The starting design was an antibody Fv that sat against the strands and neighboring loops of its target, a DUF3006 domain-containing protein from a Marinilabiliales bacterium. Nothing here was measured; every structure and outcome is a prediction.

Target: MNAVIDRISGGTAVLLIGKEEAQVSAPLSELPEGAGEGTWLDISFSINRKLTDEQYRKNRDLLDKIKRKKSGG

Starting design: VH: QVQLQQSGPDVVRPGVSVKISCKGSGYTFTNFFMHWVKQSHAKSLEWIGVINPRMDTIKYNQKFKGKAAITVDKSSSTAYLELARLTSEDSAIYYCASAPSRTYMDYWGQGTSVTVSS VL: DIVLTQSPATLSVTPGDSVSLSCRASQTVDTLLHWYQQKSHESPRLLIKYASQLLSGIPSRFSGSGSGTDFTLSINSVETEDFGMYFCQQSYKRVLTFGAGTKLELK

Predicted starting complex, target first:
């Protein structure tokens, strides 16, 4: 989907995304090198399955520890 | 080298409509926002609205809803302002102005005088 | 709508004087405040964007300052080509608004 950098202030860029021109702020440092006011961007999102799954496993392990303490207890 | 060339002056009777053109050259028309601004007597400036020509997204000053219609023809790099059912209060100079941002107006047309006379 | 109040309405000066033009907003506009010059029978010309960012090609005698509600356009050593109207414009709210202007004229 297309977006344009509408303004930059204090290291923060304000993007206008899509036909609705949804306003989203992002650190300029996270945008492609050379991006500035008036730069048009292609934006896409993908799910980070690895990080999402790691958080689920950590939550699972915590629940198992709680169950063992209650049983042992 | 960016140039915005507006259509010539109009003298019209009350109740009619006019359509002002603004042809952009020297830049990629769909990469810049296009604003319209009214300058009435006493030099006051009023923002009418803005169009994003790439996305066809238009934002109006609510004061001008029902009075003004903003359109573009991408193939001719031309923006239009149509003013409906004119009254003497619509007599003014109308400017188009473009910028890479919708927050300010960098390049300005020469202005189009509209005079509503009975 | 955000009201921008410019003062003074008219400023009479001699070339070489240094001047400051005021723009006060009815509510905060952060730094989303821009300055334009309009000479007689000409279109407006953007001088400064975002309170203090001087546009390319604008003489360095022009400068801008302020944030929030109080903004200043300064001209160090006015030249005869500087006479005309000066407008501020905010873009903090969707409906862009202009001040009524300050006329800079020869004393």
């Amino acid at each position: 989907m297309n977006a344009v950098i509408d303004r930059i202030s204090g290291g923060t860029a304000v993007l206008l995304i899509g036909k609705e021109e949804a306003q989203v702020s992002a650190p300029l440092s996270e945008l492609p090198e050379g991006a500035g006011e008036g730069t048009w961007l292609d934006i896409s999102f993908s799910i980070n399955r690895k990080l999402t799954d790691e958080q689920y496993r950590k939550n699972r392990d915590l629940l198992d520890k709680i169950k063992r303490k209650k049983s042992g207890g | 080298q960016v140039q915005l060339q507006q259509s010539g002056p109009d003298v019209v009777r009350p109740g009619v409509s006019v359509k002002i053109s603004c042809k952009g050259s020297g830049y990629t028309f769909t990469n810049f926002f296009m604003h319209w601004v009214k300058q009435s007597h006493a030099k006051s400036l009023e923002w009418i609205g803005v169009i994003n020509p790439r996305m066809d997204t238009i934002k109006y000053n609510q004061k001008f809803k029902g009075k003004a219609a903003i359109t573009v023809d991408k193939s001719s790099s031309t923006a239009y302002l149509e003013l409906a059912r004119l009254t003497s209060e619509d007599s003014a100079i109308y400017y188009c102005a473009s910028a890479p941002s919708r927050t300010y107006m960098d390049y300005w047309g020469q202005g189009t005088s509209v005079t509503v006379s009975s | 709508d955000i009201v921008l109040t410019q003062s003074p309405a008219t400023l009479s000066v001699t070339p070489g004087d240094s001047v400051s033009l005021s723009c006060r907003a009815s509510q905060t506009v952060d730094t989303l405040l821009h300055w334009y010059q309009q000479k007689s029978h000409e279109s407006p010309r953007l001088l400064i964007k975002y309170a203090s960012q001087l546009l390319s090609g604008i003489p360095s005698r022009f400068s801008g300052s302020g944030s929030g509600t109080d903004f200043t356009l300064s001209i160090n050593s006015v030249e005869t080509e500087d006479f005309g109207m000066y407008f501020c414009q905010q873009s903090y709210k969707r409906v862009l608004t202009f001040g009524a202007g300050t006329k800079l004229e020869l004393k």

HC and LC mark the binder's heavy and light chains, each numbered sequentially.

In CDR-H1, HC N31 lay against target W40 and hydrogen-bonded to it through the backbone, while HC F33 covered target V4 and L16. In CDR-H2, HC N52 hydrogen-bonded to target E21, HC R54 leaned on target W40, and HC M55 and T57 met the loop around target K19.

From CDR-H3, HC S101 and the backbone of HC R102 hydrogen-bonded to target D6, and the arginine crossed target L16 to form a salt bridge with target E21. HC Y104, LC K49 and LC Y50 surrounded target E37, while LC L32 and Y50 rested on target R7. Each step swapped residues in the best design so far, the parent sequence.

Step 1 combined HC M55E, T57A and T103N, and outperformed the starting design in silico. The glutamate kept methionine's packing on target G18 and K19 and added a salt bridge to that lysine. Alanine, lacking a hydroxyl, lost the hydrogen bond to the target K19 backbone but still touched target E21. HC N103 hydrogen-bonded to target D6, which threonine had only grazed, and HC R54 gained contact with target N2. The new polar contacts may have helped, though no swap was tested alone. All three were carried forward.

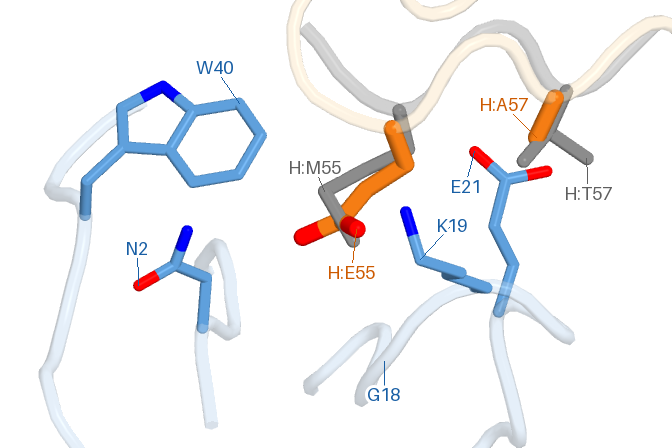
HC M55E and T57A near target G18, K19 and E21, with old side chains gray, new ones orange and target residues blue. The close-ups each come from a single predicted structure, whose polar contacts are dashed; the text follows the consensus of the predictions, so the two can differ.

Step 2 tried HC E55D, HC P100F and LC L32W, which underperformed badly in silico and gave no reliable pose. Aspartate has less reach toward target K19. The aromatic rings may have crowded places where proline had brushed target V4, I5 and G38 and leucine had fitted against target R7.

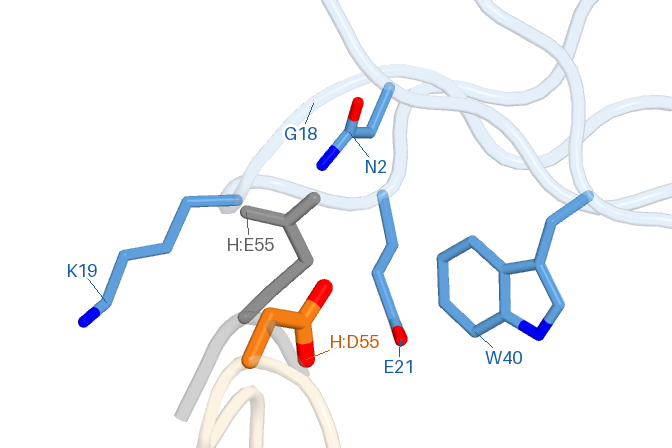
HC E55D near target G18 and K19.

With HC N52K, K59H and R102M plus LC Y50D, step 3 fell far below the parent sequence. Its placement was uncertain, so only the old contacts offer clues. Methionine cannot keep arginine's salt bridge to target E21, and aspartate put a negative charge where tyrosine had hydrogen-bonded to the acidic target E37.

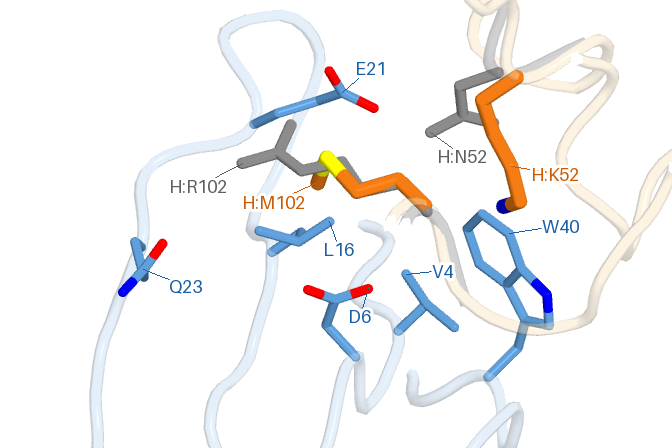
HC R102M and N52K laid onto the parent pose, near target D6, L16 and E21.

Step 4, made of HC E55D, HC P100D and LC Y50E, also underperformed heavily, with no settled binding mode. Replacing proline and tyrosine with acids near target E37 plausibly brought repulsion, besides removing the ring that had lain against target R7.

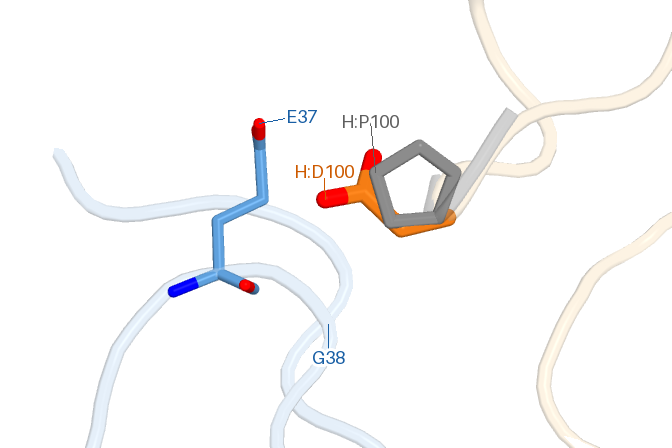
HC P100D laid onto the parent pose, near target E37 and G38.

HC R54K, HC E55R and LC Y50E followed in step 5 and underperformed by a wide margin. No dependable pose emerged. Like charges may have met twice, with arginine facing target K19 and glutamate facing target E37.

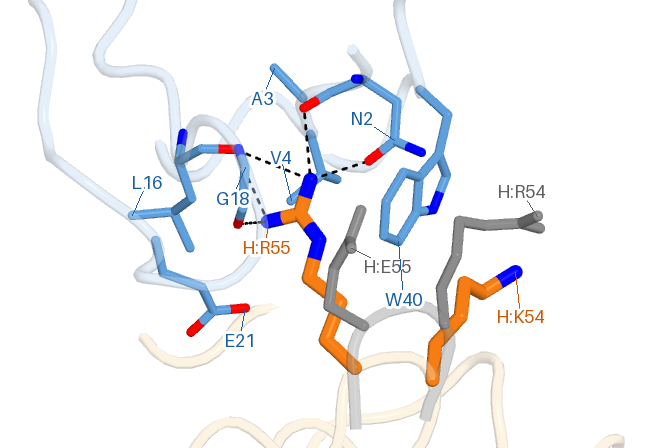
HC E55R and R54K near target N2, G18 and W40.

Step 6 introduced HC F33W, E55Y, R102Y and Y104K, and underperformed in silico. Tryptophan kept the contacts with target V4 and L16 and added a hydrogen bond to target E21. The tyrosines, however, gave up salt bridges to target K19 and E21, along with arginine's packing on target L16, although LC R94 now paired with target E21. HC K104 formed a salt bridge to target E37, but LC K49 lost its own, and HC D106 came close to that same acid. The losses apparently outweighed the gains.

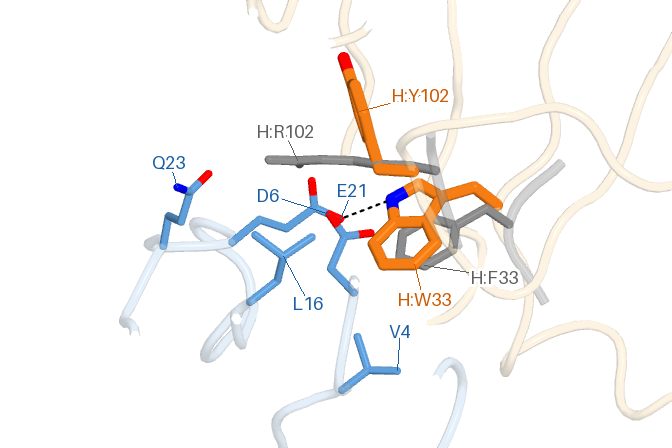
HC F33W and R102Y near target V4, D6, L16 and E21.

In step 7, the reversions HC E55M and N103T, joined by LC Q53E and V95P, performed about level with the parent sequence, which was retained. The salt bridge to target K19 and asparagine's hydrogen bond to target D6 disappeared. Methionine spread onto target N2 and W40, while HC R54 left target N2. Neither LC position made steady contact. The wider packing may have compensated, and the two lost polar contacts appeared dispensable in this setting.

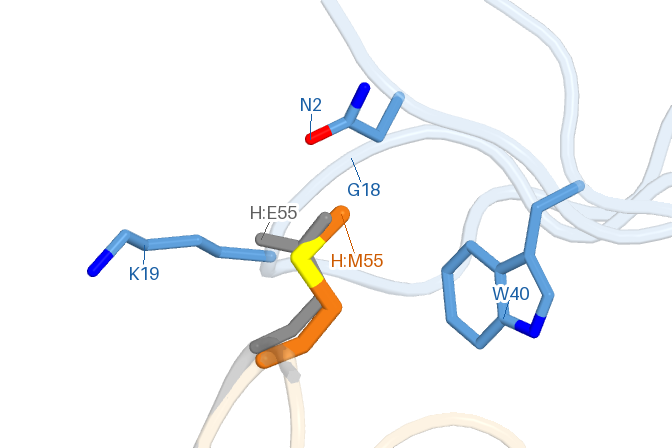
HC E55M near target N2, G18, K19 and W40.

Step 8 brought together HC N31Q, F33Y and E55M with LC K49R, and greatly underperformed. Glutamine lost the backbone hydrogen bond and most of the contact with target W40. Tyrosine left the hydrophobic target V4 and L16 to hydrogen-bond with target E21, and HC R102 lost its backbone bond to target D6. LC R49 still paired with target E37. Since methionine had been tolerated in step 7, the CDR-H1 swaps are the likelier cause.

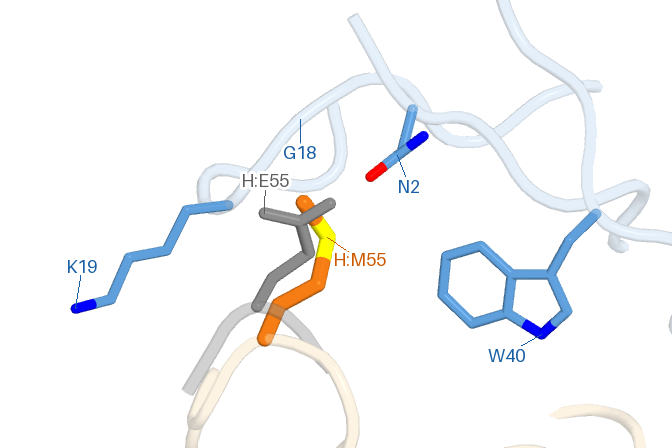
HC E55M beside target G18, K19 and W40.

For step 9, HC N52E, HC E55Q and LC Y50R produced a steep drop in silico and no trustworthy pose. Glutamate replaced a hydrogen-bond partner of target E21 with a like charge, and glutamine could not form a salt bridge to target K19. The new arginine may also have been repelled by target R7.

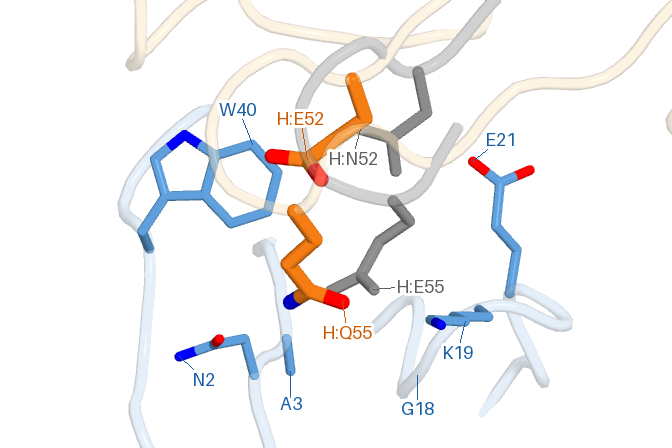
HC E55Q and N52E near target K19, E21 and W40.

Step 10 carried HC P100V and R102N with LC L32G and K49R. It underperformed severely and could not be placed with confidence. Asparagine lacks the length and charge with which arginine had spanned target L16 and E21, and glycine leaves no side chain to support target R7. Either loss could have mattered.

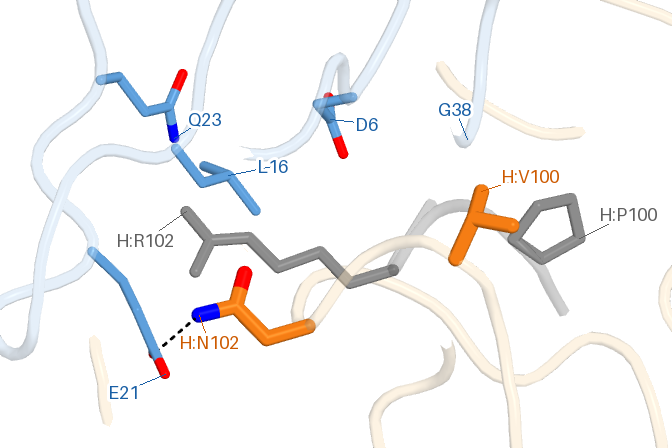
HC R102N and P100V near target D6, L16, E21 and G38.

The swaps of step 11 were HC E55Y, S101R and N103Y with LC L32E, and the parent sequence far outperformed them. The pose was unresolved, but bulky side chains had replaced two small hydrogen-bond partners of target D6, probably overfilling that site.

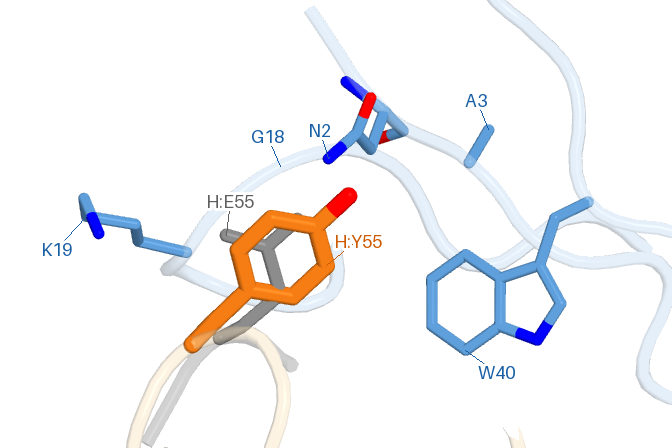
HC E55Y laid onto the parent pose, near target G18, K19 and W40.

Step 12 tested HC T30I, R54E, P100Q and R102K, which underperformed sharply, leaving no clear docking arrangement. Glutamate reversed the charge beside target N2 and W40. Lysine stayed positive but lacks arginine's broad, flat tip, so it may have fitted target L16 and E21 less well.

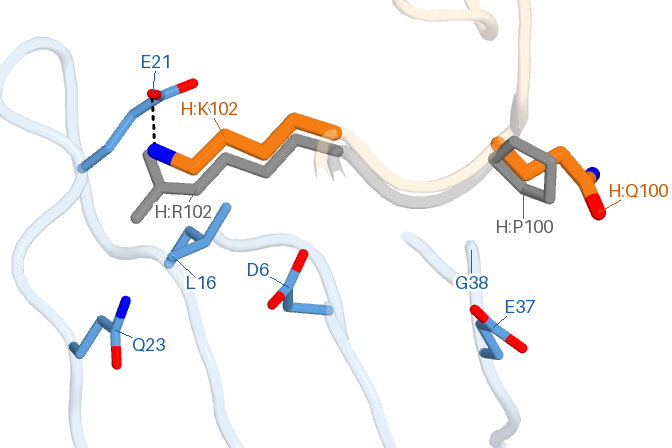
HC R102K and P100Q near target D6, L16, E21 and E37.

In step 13, HC T30V, HC Y104F and LC L32R fell far short of the parent sequence in silico. No convincing pose was found. Phenylalanine lacks the hydroxyl suited to bonding with target E37, and arginine placed a positive charge where leucine had touched target R7, a likely mismatch.

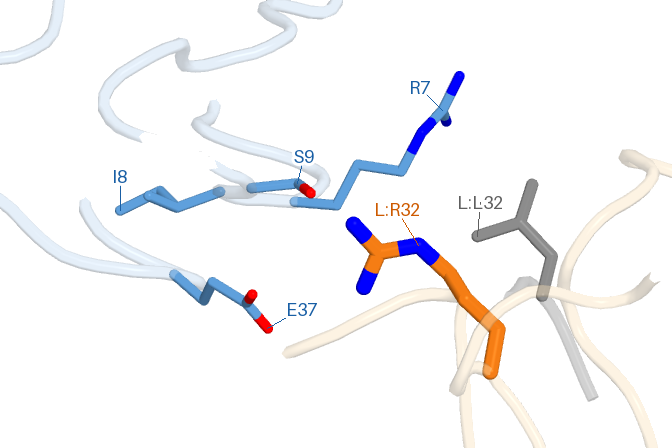
LC L32R near target R7, S9 and E37.

Step 14 made the swaps HC E55Y, HC R102W and LC K49T, and underperformed drastically, with an uncertain pose. They removed the charged partners of target K19, E21 and E37 together, and neutral side chains presumably could not make up for it.

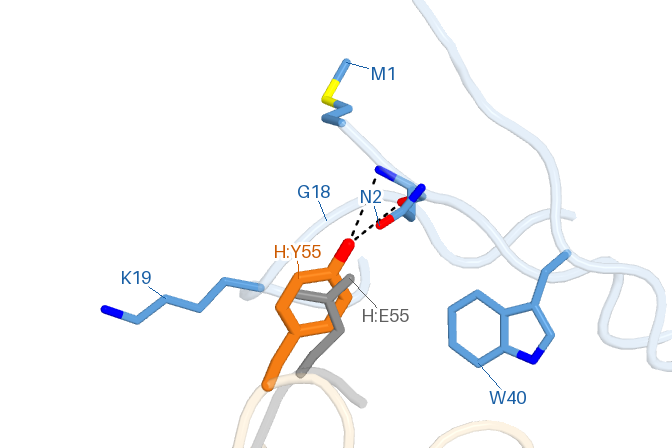
HC E55Y near target N2, K19 and W40.

HC S101P, R102Q and N103Y with LC K49R formed step 15, which underperformed markedly and yielded no firm pose. Proline has neither serine's hydroxyl nor a backbone NH, so it probably disrupted the bonding around target D6. Glutamine also removed the charge facing target E21.

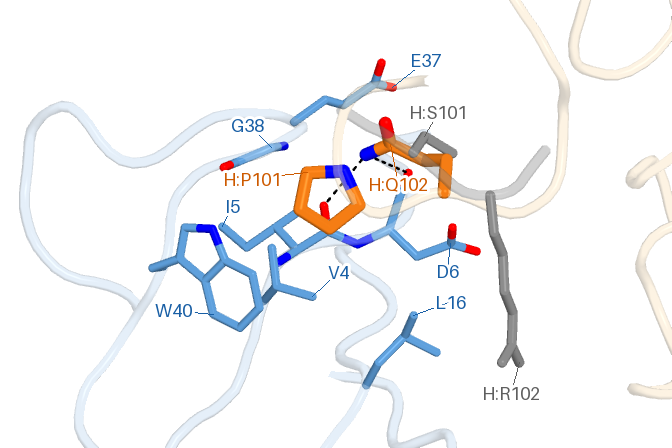
HC R102Q and S101P near target D6, L16 and E37.

Step 16 combined HC F32Y and R54K with LC R94F and V95P, and outperformed the parent sequence in silico. Lysine lay against target N2 and W40 as arginine had, and neighboring HC E55 gained a hydrogen bond to target N2, perhaps given room by the smaller side chain. The other three positions had no steady target contact before or after, so the contacts explain little of the gain. All four swaps were kept.

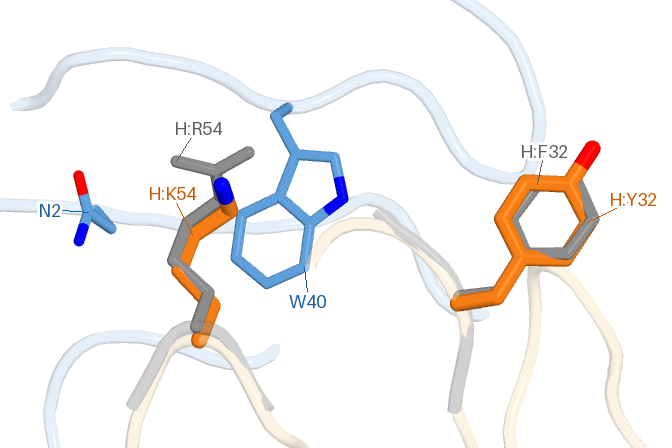
HC R54K and F32Y with target N2 and W40.

The best design overall joined the swaps of steps 1 and 16. It far outperformed the start in silico, and its interface was predicted with moderate confidence.

Final design: VH: QVQLQQSGPDVVRPGVSVKISCKGSGYTFTNYFMHWVKQSHAKSLEWIGVINPKEDAIKYNQKFKGKAAITVDKSSSTAYLELARLTSEDSAIYYCASAPSRNYMDYWGQGTSVTVSS VL: DIVLTQSPATLSVTPGDSVSLSCRASQTVDTLLHWYQQKSHESPRLLIKYASQLLSGIPSRFSGSGSGTDFTLSINSVETEDFGMYFCQQSYKFPLTFGAGTKLELK

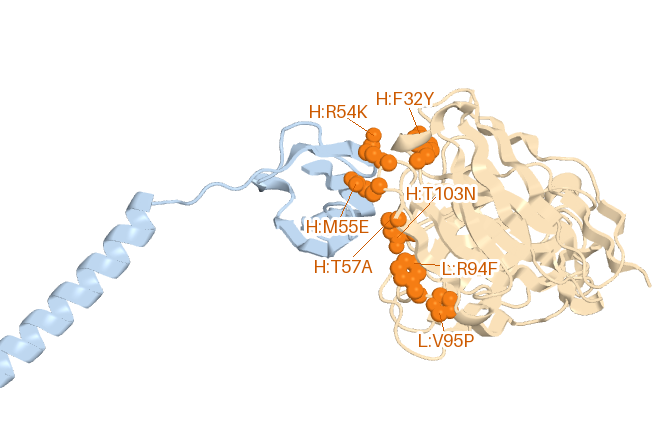
The final complex, with the target pale blue, the binder pale orange and side chains that differ from the start as orange spheres.

The predictions favor a binder that satisfies three target acids. Target D6 took small polar partners in HC S101 and N103, target E21 took HC N52 and the long, positive HC R102, and target E37 took LC K49 with the tyrosines HC Y104 and LC Y50. Around them, the models favored HC F33 on target V4 and L16, HC N31 and K54 on target W40, and LC L32 on target R7. Beside target K19, the best design used HC E55 with a small HC A57, though methionine was tolerated in place of the glutamate.

Because swaps always came in groups, the cautions are inferences. The predictions argue against replacing HC R102 or LC Y50, adding bulk at HC positions 100, 101 or 103, and setting like charges against target R7, K19, E21 or E37.